Substitutions in a minibinder designed against bacterial dihydrofolate reductase

Target, bacterial dihydrofolate reductase: MEIIVAVDENYGIGKDGDLLAHLSPDLKRLKAMTVGNIIVMGSKTYMSFPKRPLPDRENLIITHHPENYPGIKCFTGVGEFLEYSKTADKPIFVLGGGSIYEQLLPYCEKAHITKILHSFEADTFFPDLDNNPEWEKENEEEIVTGEKYPFKYVTYVRRKK

Starting minibinder: SLADKRRRLAEIFRNFDTYVRDYKALADFPDEQGDDSVDDLSDAQKAEAYGFVRDRVRAVLNQ

The two are predicted to dock like this:
Amino acid sequence: MEIIVAVDENYGIGKDGDLLAHLSPDLKRLKAMTVGNIIVMGSKTYMSFPKRPLPDRENLIITHHPENYPGIKCFTGVGEFLEYSKTADKPIFVLGGGSIYEQLLPYCEKAHITKILHSFEADTFFPDLDNNPEWEKENEEEIVTGEKYPFKYVTYVRRKK
Amino acid sequence: SLADKRRRLAEIFRNFDTYVRDYKALADFPDEQGDDSVDDLSDAQKAEAYGFVRDRVRAVLNQ
């Protein structure tokens, strides 16, 4: 499985249930990576998208209330999802939120992190992979300017051996 | 309070252009016509984008 997440300078991902920033190039990158594949997320993350379900990919929700998402494949917990994931024949991308990232990170081999070069007030965080010996940078793209906040794309992989 | 609801509603409307940009990014629209324009949305697409705004407004009013 692979993580997709946007973080600020302190690995913050959210405040009061909202994203820290809206970056249209980041959503287009998300689409480019996930089309034709599988996405998994919590219900709050799913409901944050103005277009739902995300077109041309399998949308999976982990929720205690599957009755609220008719026509969408739901799992009542991470354990049920992990059992289903053993039979998946396509890449699975984890879109959050914070609890979903925390529970699924041990099963992920790659992380696509958008690093926003600004510090926001945040109450929800993603684990700091720069200080995790199991993870190493595979790639770091140049800083993108032109949006409200500069940002860069960084890819992490689990360290071999 | 009424003041809190008015503030939250104003925030939703300030973010309207952002919601349209996000909708178009997720629906694979071209960028060359401006990311927040509704002129190239079909009636069904407008219904989805405006429905998202409507649902957020309802959430504030039902508090």
């Amino acid at each position: 499985m692979e993580i997709i997440v946007a973080v600020d300078e302190n690995y913050g991902i959210g405040k009061d249930g909202d994203l820290l920033a809206h970056l249209s190039p980041d959503l287009k990158r998300l689409k480019a990576m996930t089309v034709g594949n599988i996405i998994v997320m919590g219900s709050k993350t799913y409901m944050s998208f103005p277009k739902r379900p995300l077109p041309d990919r399998e949308n999976l929700i982990i929720t205690h209330h599957p009755e609220n998402y008719p026509g969408i494949k739901c799992f009542t917990g991470v354990g049920e999802f992990l059992e289903y994931s053993k039979t998946a024949d396509k890449p699975i991308f984890v879109l959050g939120g914070g609890s979903i990232y925390e529970q699924l990170l041990p099963y992920c081999e790659k992380a696509h992190i958008t690093k926003i070069l600004h510090s926001f007030e945040a109450d929800t965080f993603f684990p700091d992979l720069d200080n995790n010996p199991e993870w190493e940078k595979e790639n770091e793209e140049e800083i993108v300017t032109g949006e409200k906040y500069p940002f860069k794309y960084v890819t992490y992989v689990r360290r071999k051996k | 309070s009424l003041a809190d609801k008015r503030r939250r509603l104003a925030e939703i409307f300030r973010n309207f252009d952002t919601y349209v940009r996000d909708y178009k990014a997720l629906a694979d629209f071209p960028d060359e016509q401006g990311d927040d324009s509704v002129d190239d949305l079909s009636d069904a697409q407008k219904a989805e984008a405006y429905g998202f705004v409507r649902d957020r407004v309802r959430a504030v009013l039902n508090q």

All structures and outcomes were computed rather than measured, with each effect inferred by comparing predicted interfaces.

1. The A25I variant was expected to bind far more tightly than the starting design. In binder helix 1, A25 had touched only target K28. Isoleucine packed against target S24, L27 and K28 and added a backbone hydrogen bond with K31, suggesting that its branched, nonpolar side chain fitted this helical surface better. The variant became the incumbent, the design on which further substitutions were made.

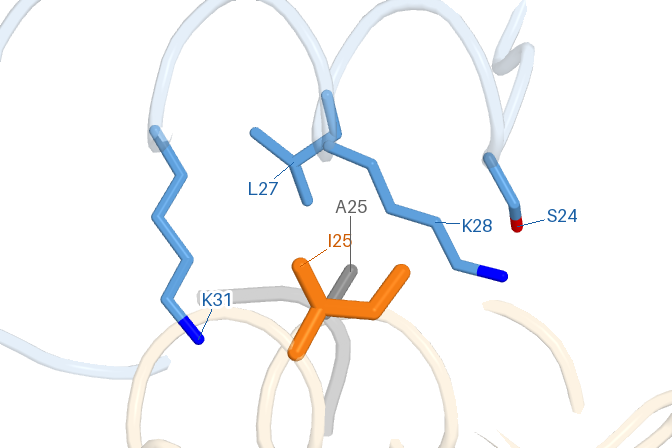
A25I, with the old side chain in gray, the new one in orange and target S24, L27, K28 and K31 in blue. These views use one predicted model apiece and draw its polar contacts as dashes; the discussion ignores those that don't recur across predictions.

2. D31N, in the binder loop, had little influence on predicted binding. Aspartate had formed a salt bridge with target K28, which the neutral amide only grazed. That charge pair appeared dispensable, and the incumbent was retained.

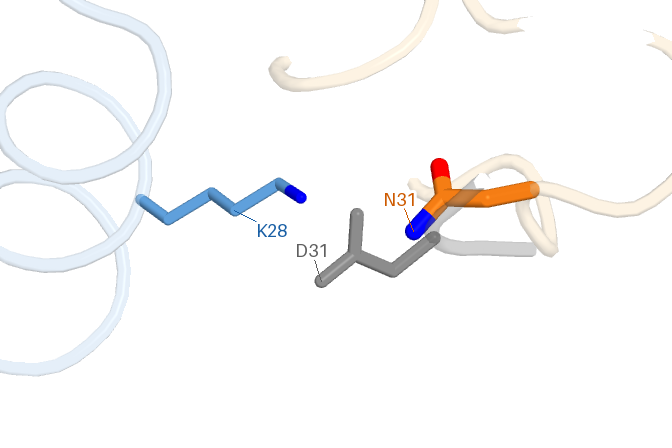
D31N beside target K28, with the previous binder superimposed on the new pose.

3. Introduced together, T18A and D28G improved the predicted affinity. Binder position 18, in helix 1, still packed against target H22. In the loop, glycine gave up a salt bridge with target K31 but removed a negative charge near target D56, possibly relieving repulsion. Binder Y19 also gained contact with target H22, and binder R56 a hydrogen bond to the target G17 backbone. Neither substitution was tested alone, and both were carried forward.

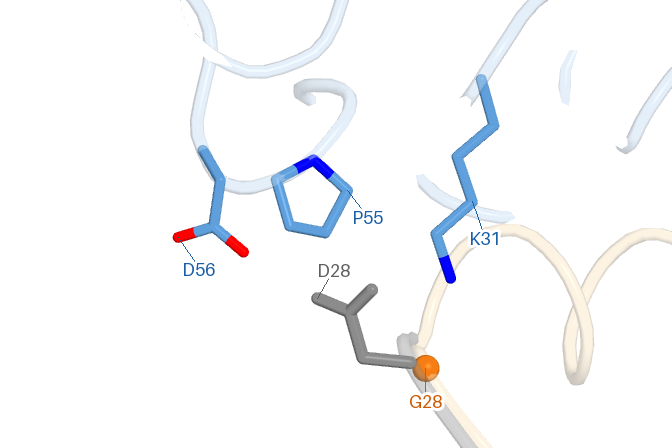
D28G with target K31, P55 and D56.

4. With I25W, the modelled complex was far less stable than the incumbent's. Tryptophan still packed against target L27 and K28 but lost the S24 contact and the backbone hydrogen bond with K31. Binder D36 gained a hydrogen bond to target S24 while approaching the like charge of target E147. The indole was probably too bulky to sit as isoleucine did, and I25 was kept.

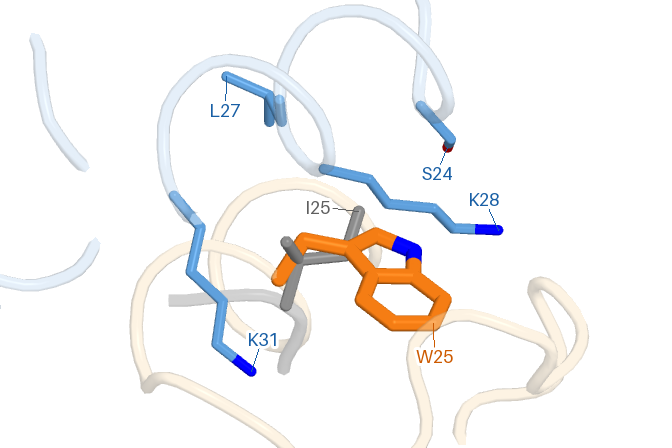
I25W with target S24, L27, K28 and K31.

5. The I25Q variant was expected to bind far more weakly than the incumbent. Glutamine contacted only target L27, while binder R8 and R56 lost their respective contacts with target D16 and G17. Taken with alanine and tryptophan, this polar replacement suggested that the site preferred a medium-sized hydrophobic residue. Isoleucine again remained.

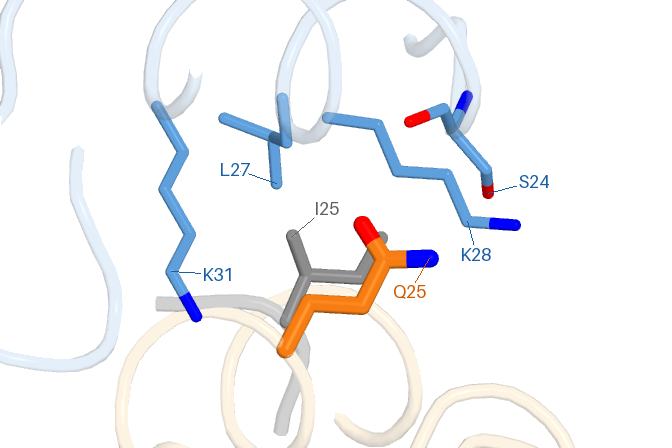
I25Q with target S24, L27, K28 and K31.

6. E11R, in binder helix 1, was predicted to favor binding. Glutamate had made no persistent contact, whereas arginine lay against target K15 and hydrogen-bonded to the target L19 backbone. Binder N15 also gained a hydrogen bond to target D18. A long, positive hydrogen-bond donor plausibly suited this target loop, which carries the acidic D16 and D18. The substitution was adopted.

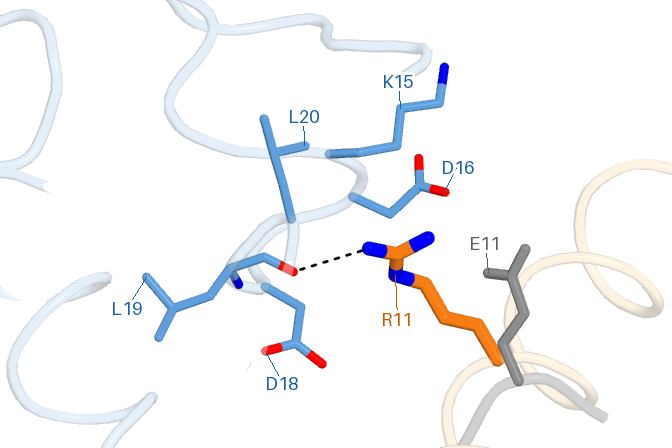
E11R with target K15, D16, D18, L19 and L20.

7. Placed in the binder loop, G34I raised the computed affinity. Glycine had lacked any lasting target contact, and isoleucine only brushed target K28, while binder D31 lost its packing against that lysine. These contacts did not explain the gain. The variant became the incumbent.

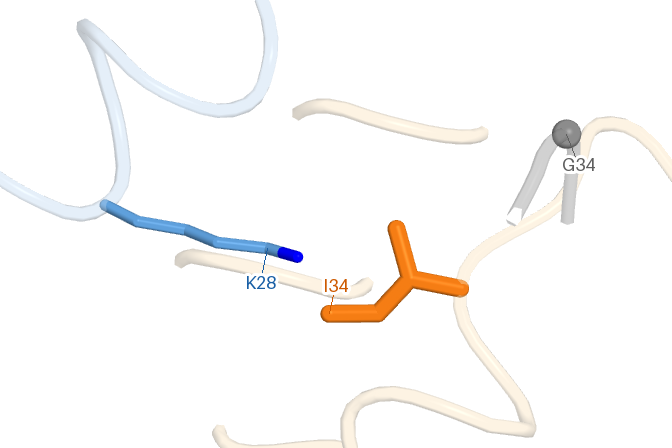
G34I beside target K28, with the previous binder superimposed on the new pose.

8. When binder helix 1 acquired Y19N, the complex was predicted to be less stable. Tyrosine had packed against target D18 and H22 and hydrogen-bonded to D18; asparagine only skimmed target H22 and P50. Binder R11 and N15 lost their hydrogen bonds to the target loop, although binder R11 and R21 found other contacts. Asparagine was probably too short to replace the phenol, and Y19 stayed.

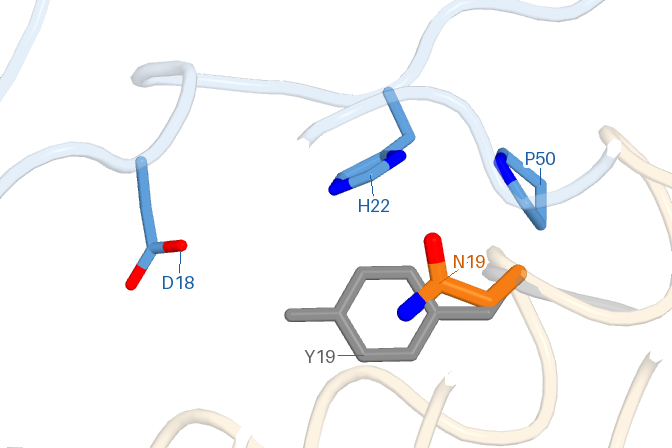
Y19N with target D18, H22 and P50.

9. The Y19F variant was expected to bind more weakly than the incumbent. Phenylalanine preserved packing against target H22 but no longer engaged D18. Binder N15 and R56 lost their hydrogen bonds, and new salt bridges from binder R11 and R56 to target D18 did not compensate. Both replacements at this position thus pointed to a role for the tyrosine hydroxyl, and Y19 was retained.

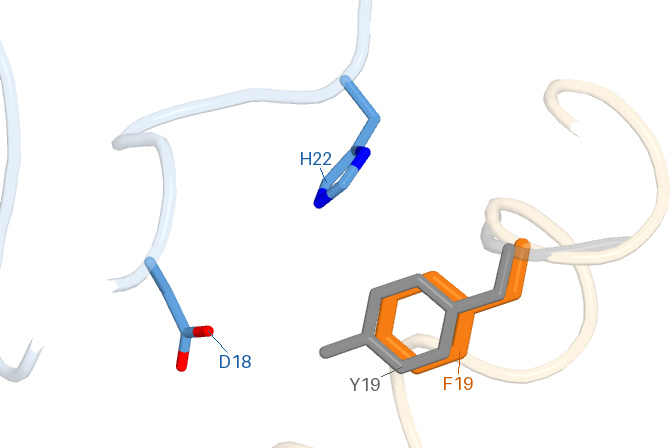
Y19F with target D18 and H22.

10. R56K, in binder helix 2, was roughly neutral for modelled binding. Lysine kept the charge but exchanged the hydrogen bond to the target G17 backbone for glancing contacts with G17 and D18. Binder Y19 also stopped packing against target D18. The arginine hydrogen bond seemed to contribute little, and the incumbent was unchanged.

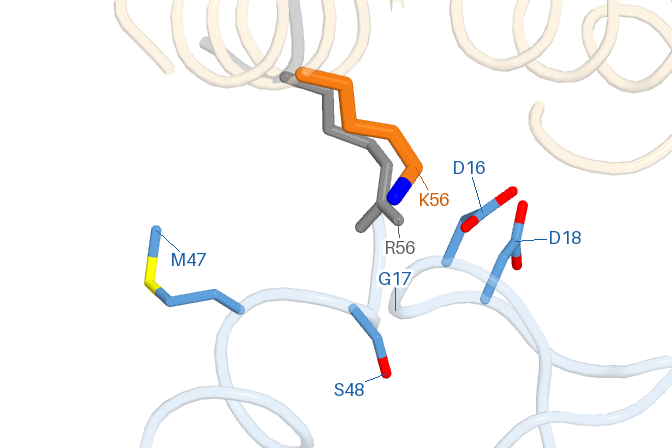
R56K with target D16, G17, D18, M47 and S48.

11. Introduced into binder helix 2, E48Y compromised the predicted affinity. Glutamate had formed a salt bridge with target K51. Tyrosine instead rested against that lysine and hydrogen-bonded to the target R52 backbone. Charge pairing was apparently worth more here than the new contacts, and E48 was kept.

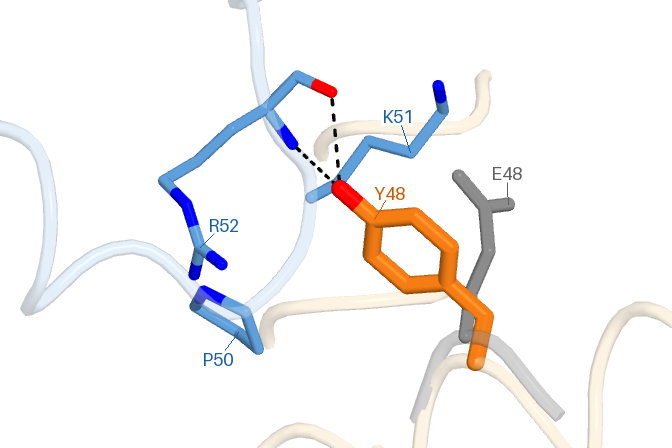
E48Y with target P50, K51 and R52.

12. With D22F and G28S together, the modelled complex was far less stable. In binder helix 1, phenylalanine packed against target H22, L27, F49 and P50 but could not reproduce aspartate's hydrogen bond to H22. The loop serine gained a hydrogen bond to target K31, while binder R11 and N15 lost theirs to target L19 and D18. Disrupted polar contacts may have outweighed the added packing, although the two effects could not be separated. Neither substitution was kept.

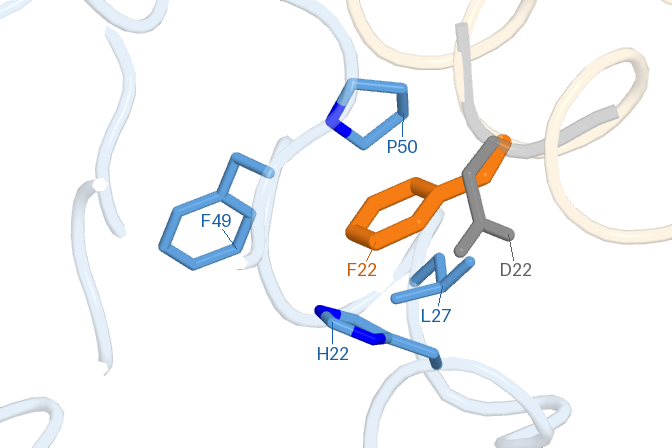
D22F with target H22, L27, F49 and P50.

13. The variant combining L26F and R56T was expected to bind more weakly than the incumbent. In binder helix 1, leucine had nestled among target L27, F49, K51 and L54; phenylalanine additionally reached target L30, K31 and R57. In helix 2, threonine lost the hydrogen bond to target G17 and found no steady partner. Crowding by the ring or loss of the long, positive side chain could have been responsible. The pair was discarded.

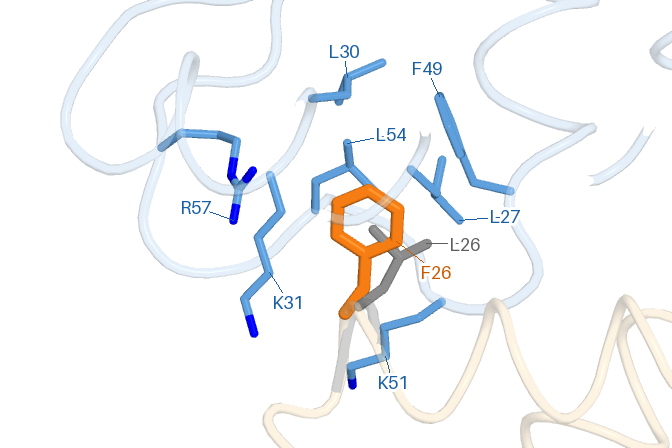
L26F with target L27, L30, K31, F49, K51, L54 and R57.

14. R21Y, in binder helix 1, was predicted to disfavor binding strongly. Arginine had scarcely reached target S24, whereas tyrosine packed against both H22 and S24. However, binder N15 and Y19 lost their hydrogen bonds to target D18, which instead formed salt bridges with binder R11 and R56. Accommodating the ring may have disturbed this polar network, and R21 was retained.

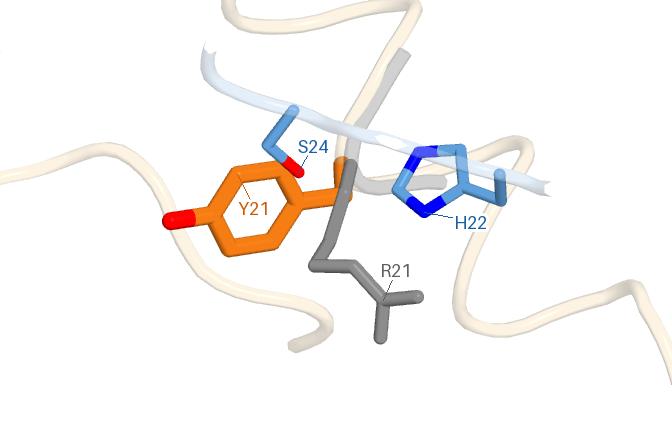
R21Y with target H22 and S24.

15. Introduced into binder helix 1, R8K left the computed affinity about the same. Lysine packed against target D16 as arginine had, suggesting that either long, basic side chain suited this acidic neighbor. The incumbent stood.

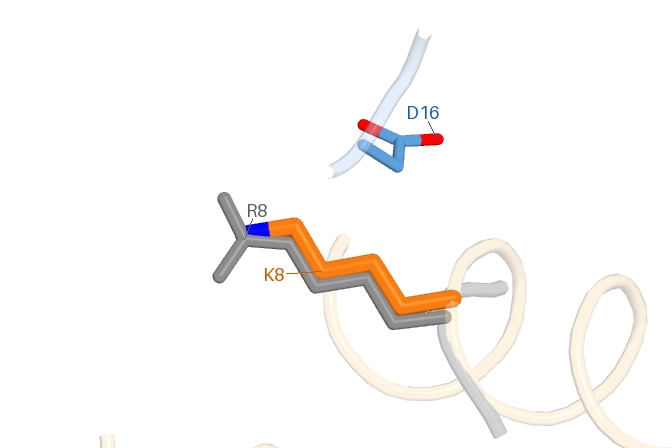
R8K beside target D16.

16. With R7M in binder helix 1, the complex was predicted to be about as stable as before. Arginine had paired with target D16 while lying near the positive target K15, so its replacement by methionine, which made no sustained contact, may have removed attraction and repulsion alike. Binder R11 traded its hydrogen bond to target L19 for a salt bridge with target D16. The substitution was not adopted.

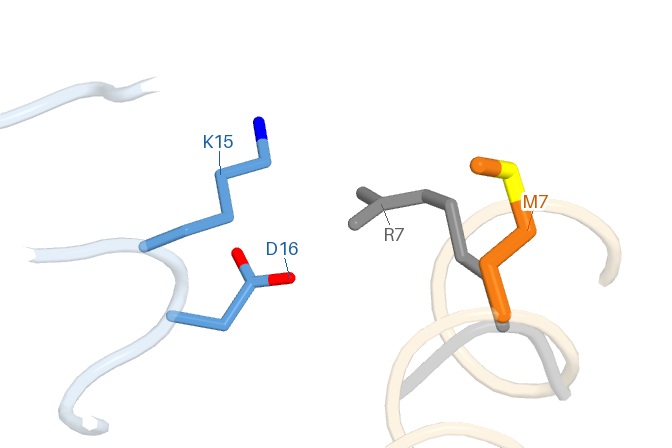
R7M with target K15 and D16.

The best design overall was variant 7, which carried E11R, T18A, A25I, D28G and G34I. Its interface was confidently modelled, and it was predicted to bind far better than the starting design.

Final sequence: SLADKRRRLARIFRNFDAYVRDYKILAGFPDEQIDDSVDDLSDAQKAEAYGFVRDRVRAVLNQ

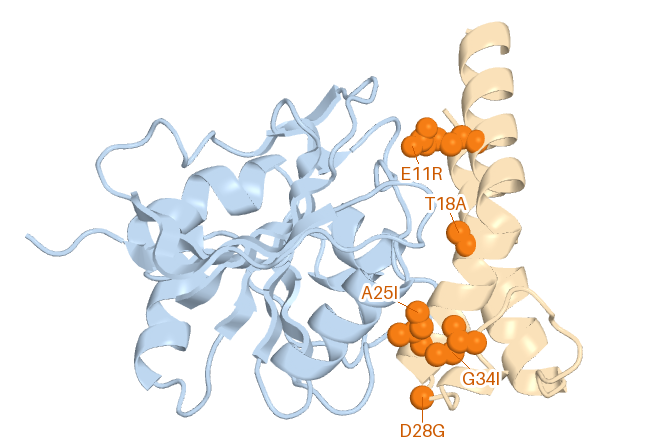
The final complex, with the target in pale blue, the binder in pale orange and side chains that differ from the start as orange spheres.

Overall, the predictions favored hydrophobic packing around target L27, flanked by specific polar contacts. The clearest preference was for a medium-sized, branched nonpolar residue at binder position 25, where isoleucine far outperformed alanine, tryptophan and glutamine. Along the target loop from K15 to H22, they favored arginine at binder position 11 and tyrosine at 19, with binder N15 and Y19 hydrogen-bonded to target D18. An acidic residue at binder position 48 suited target K51. Binder A18, D22, L26 and G28 were supported only by paired substitutions, I34 helped for unclear reasons, and Y23 and F52 packed around target P50 but were never varied. Binder positions 7, 8, 31 and 56 tolerated the single substitutions tried. The predictions argued against introducing aromatic rings at binder positions 21, 25 and 48, and less certainly at 22 and 26, even where a ring added contacts.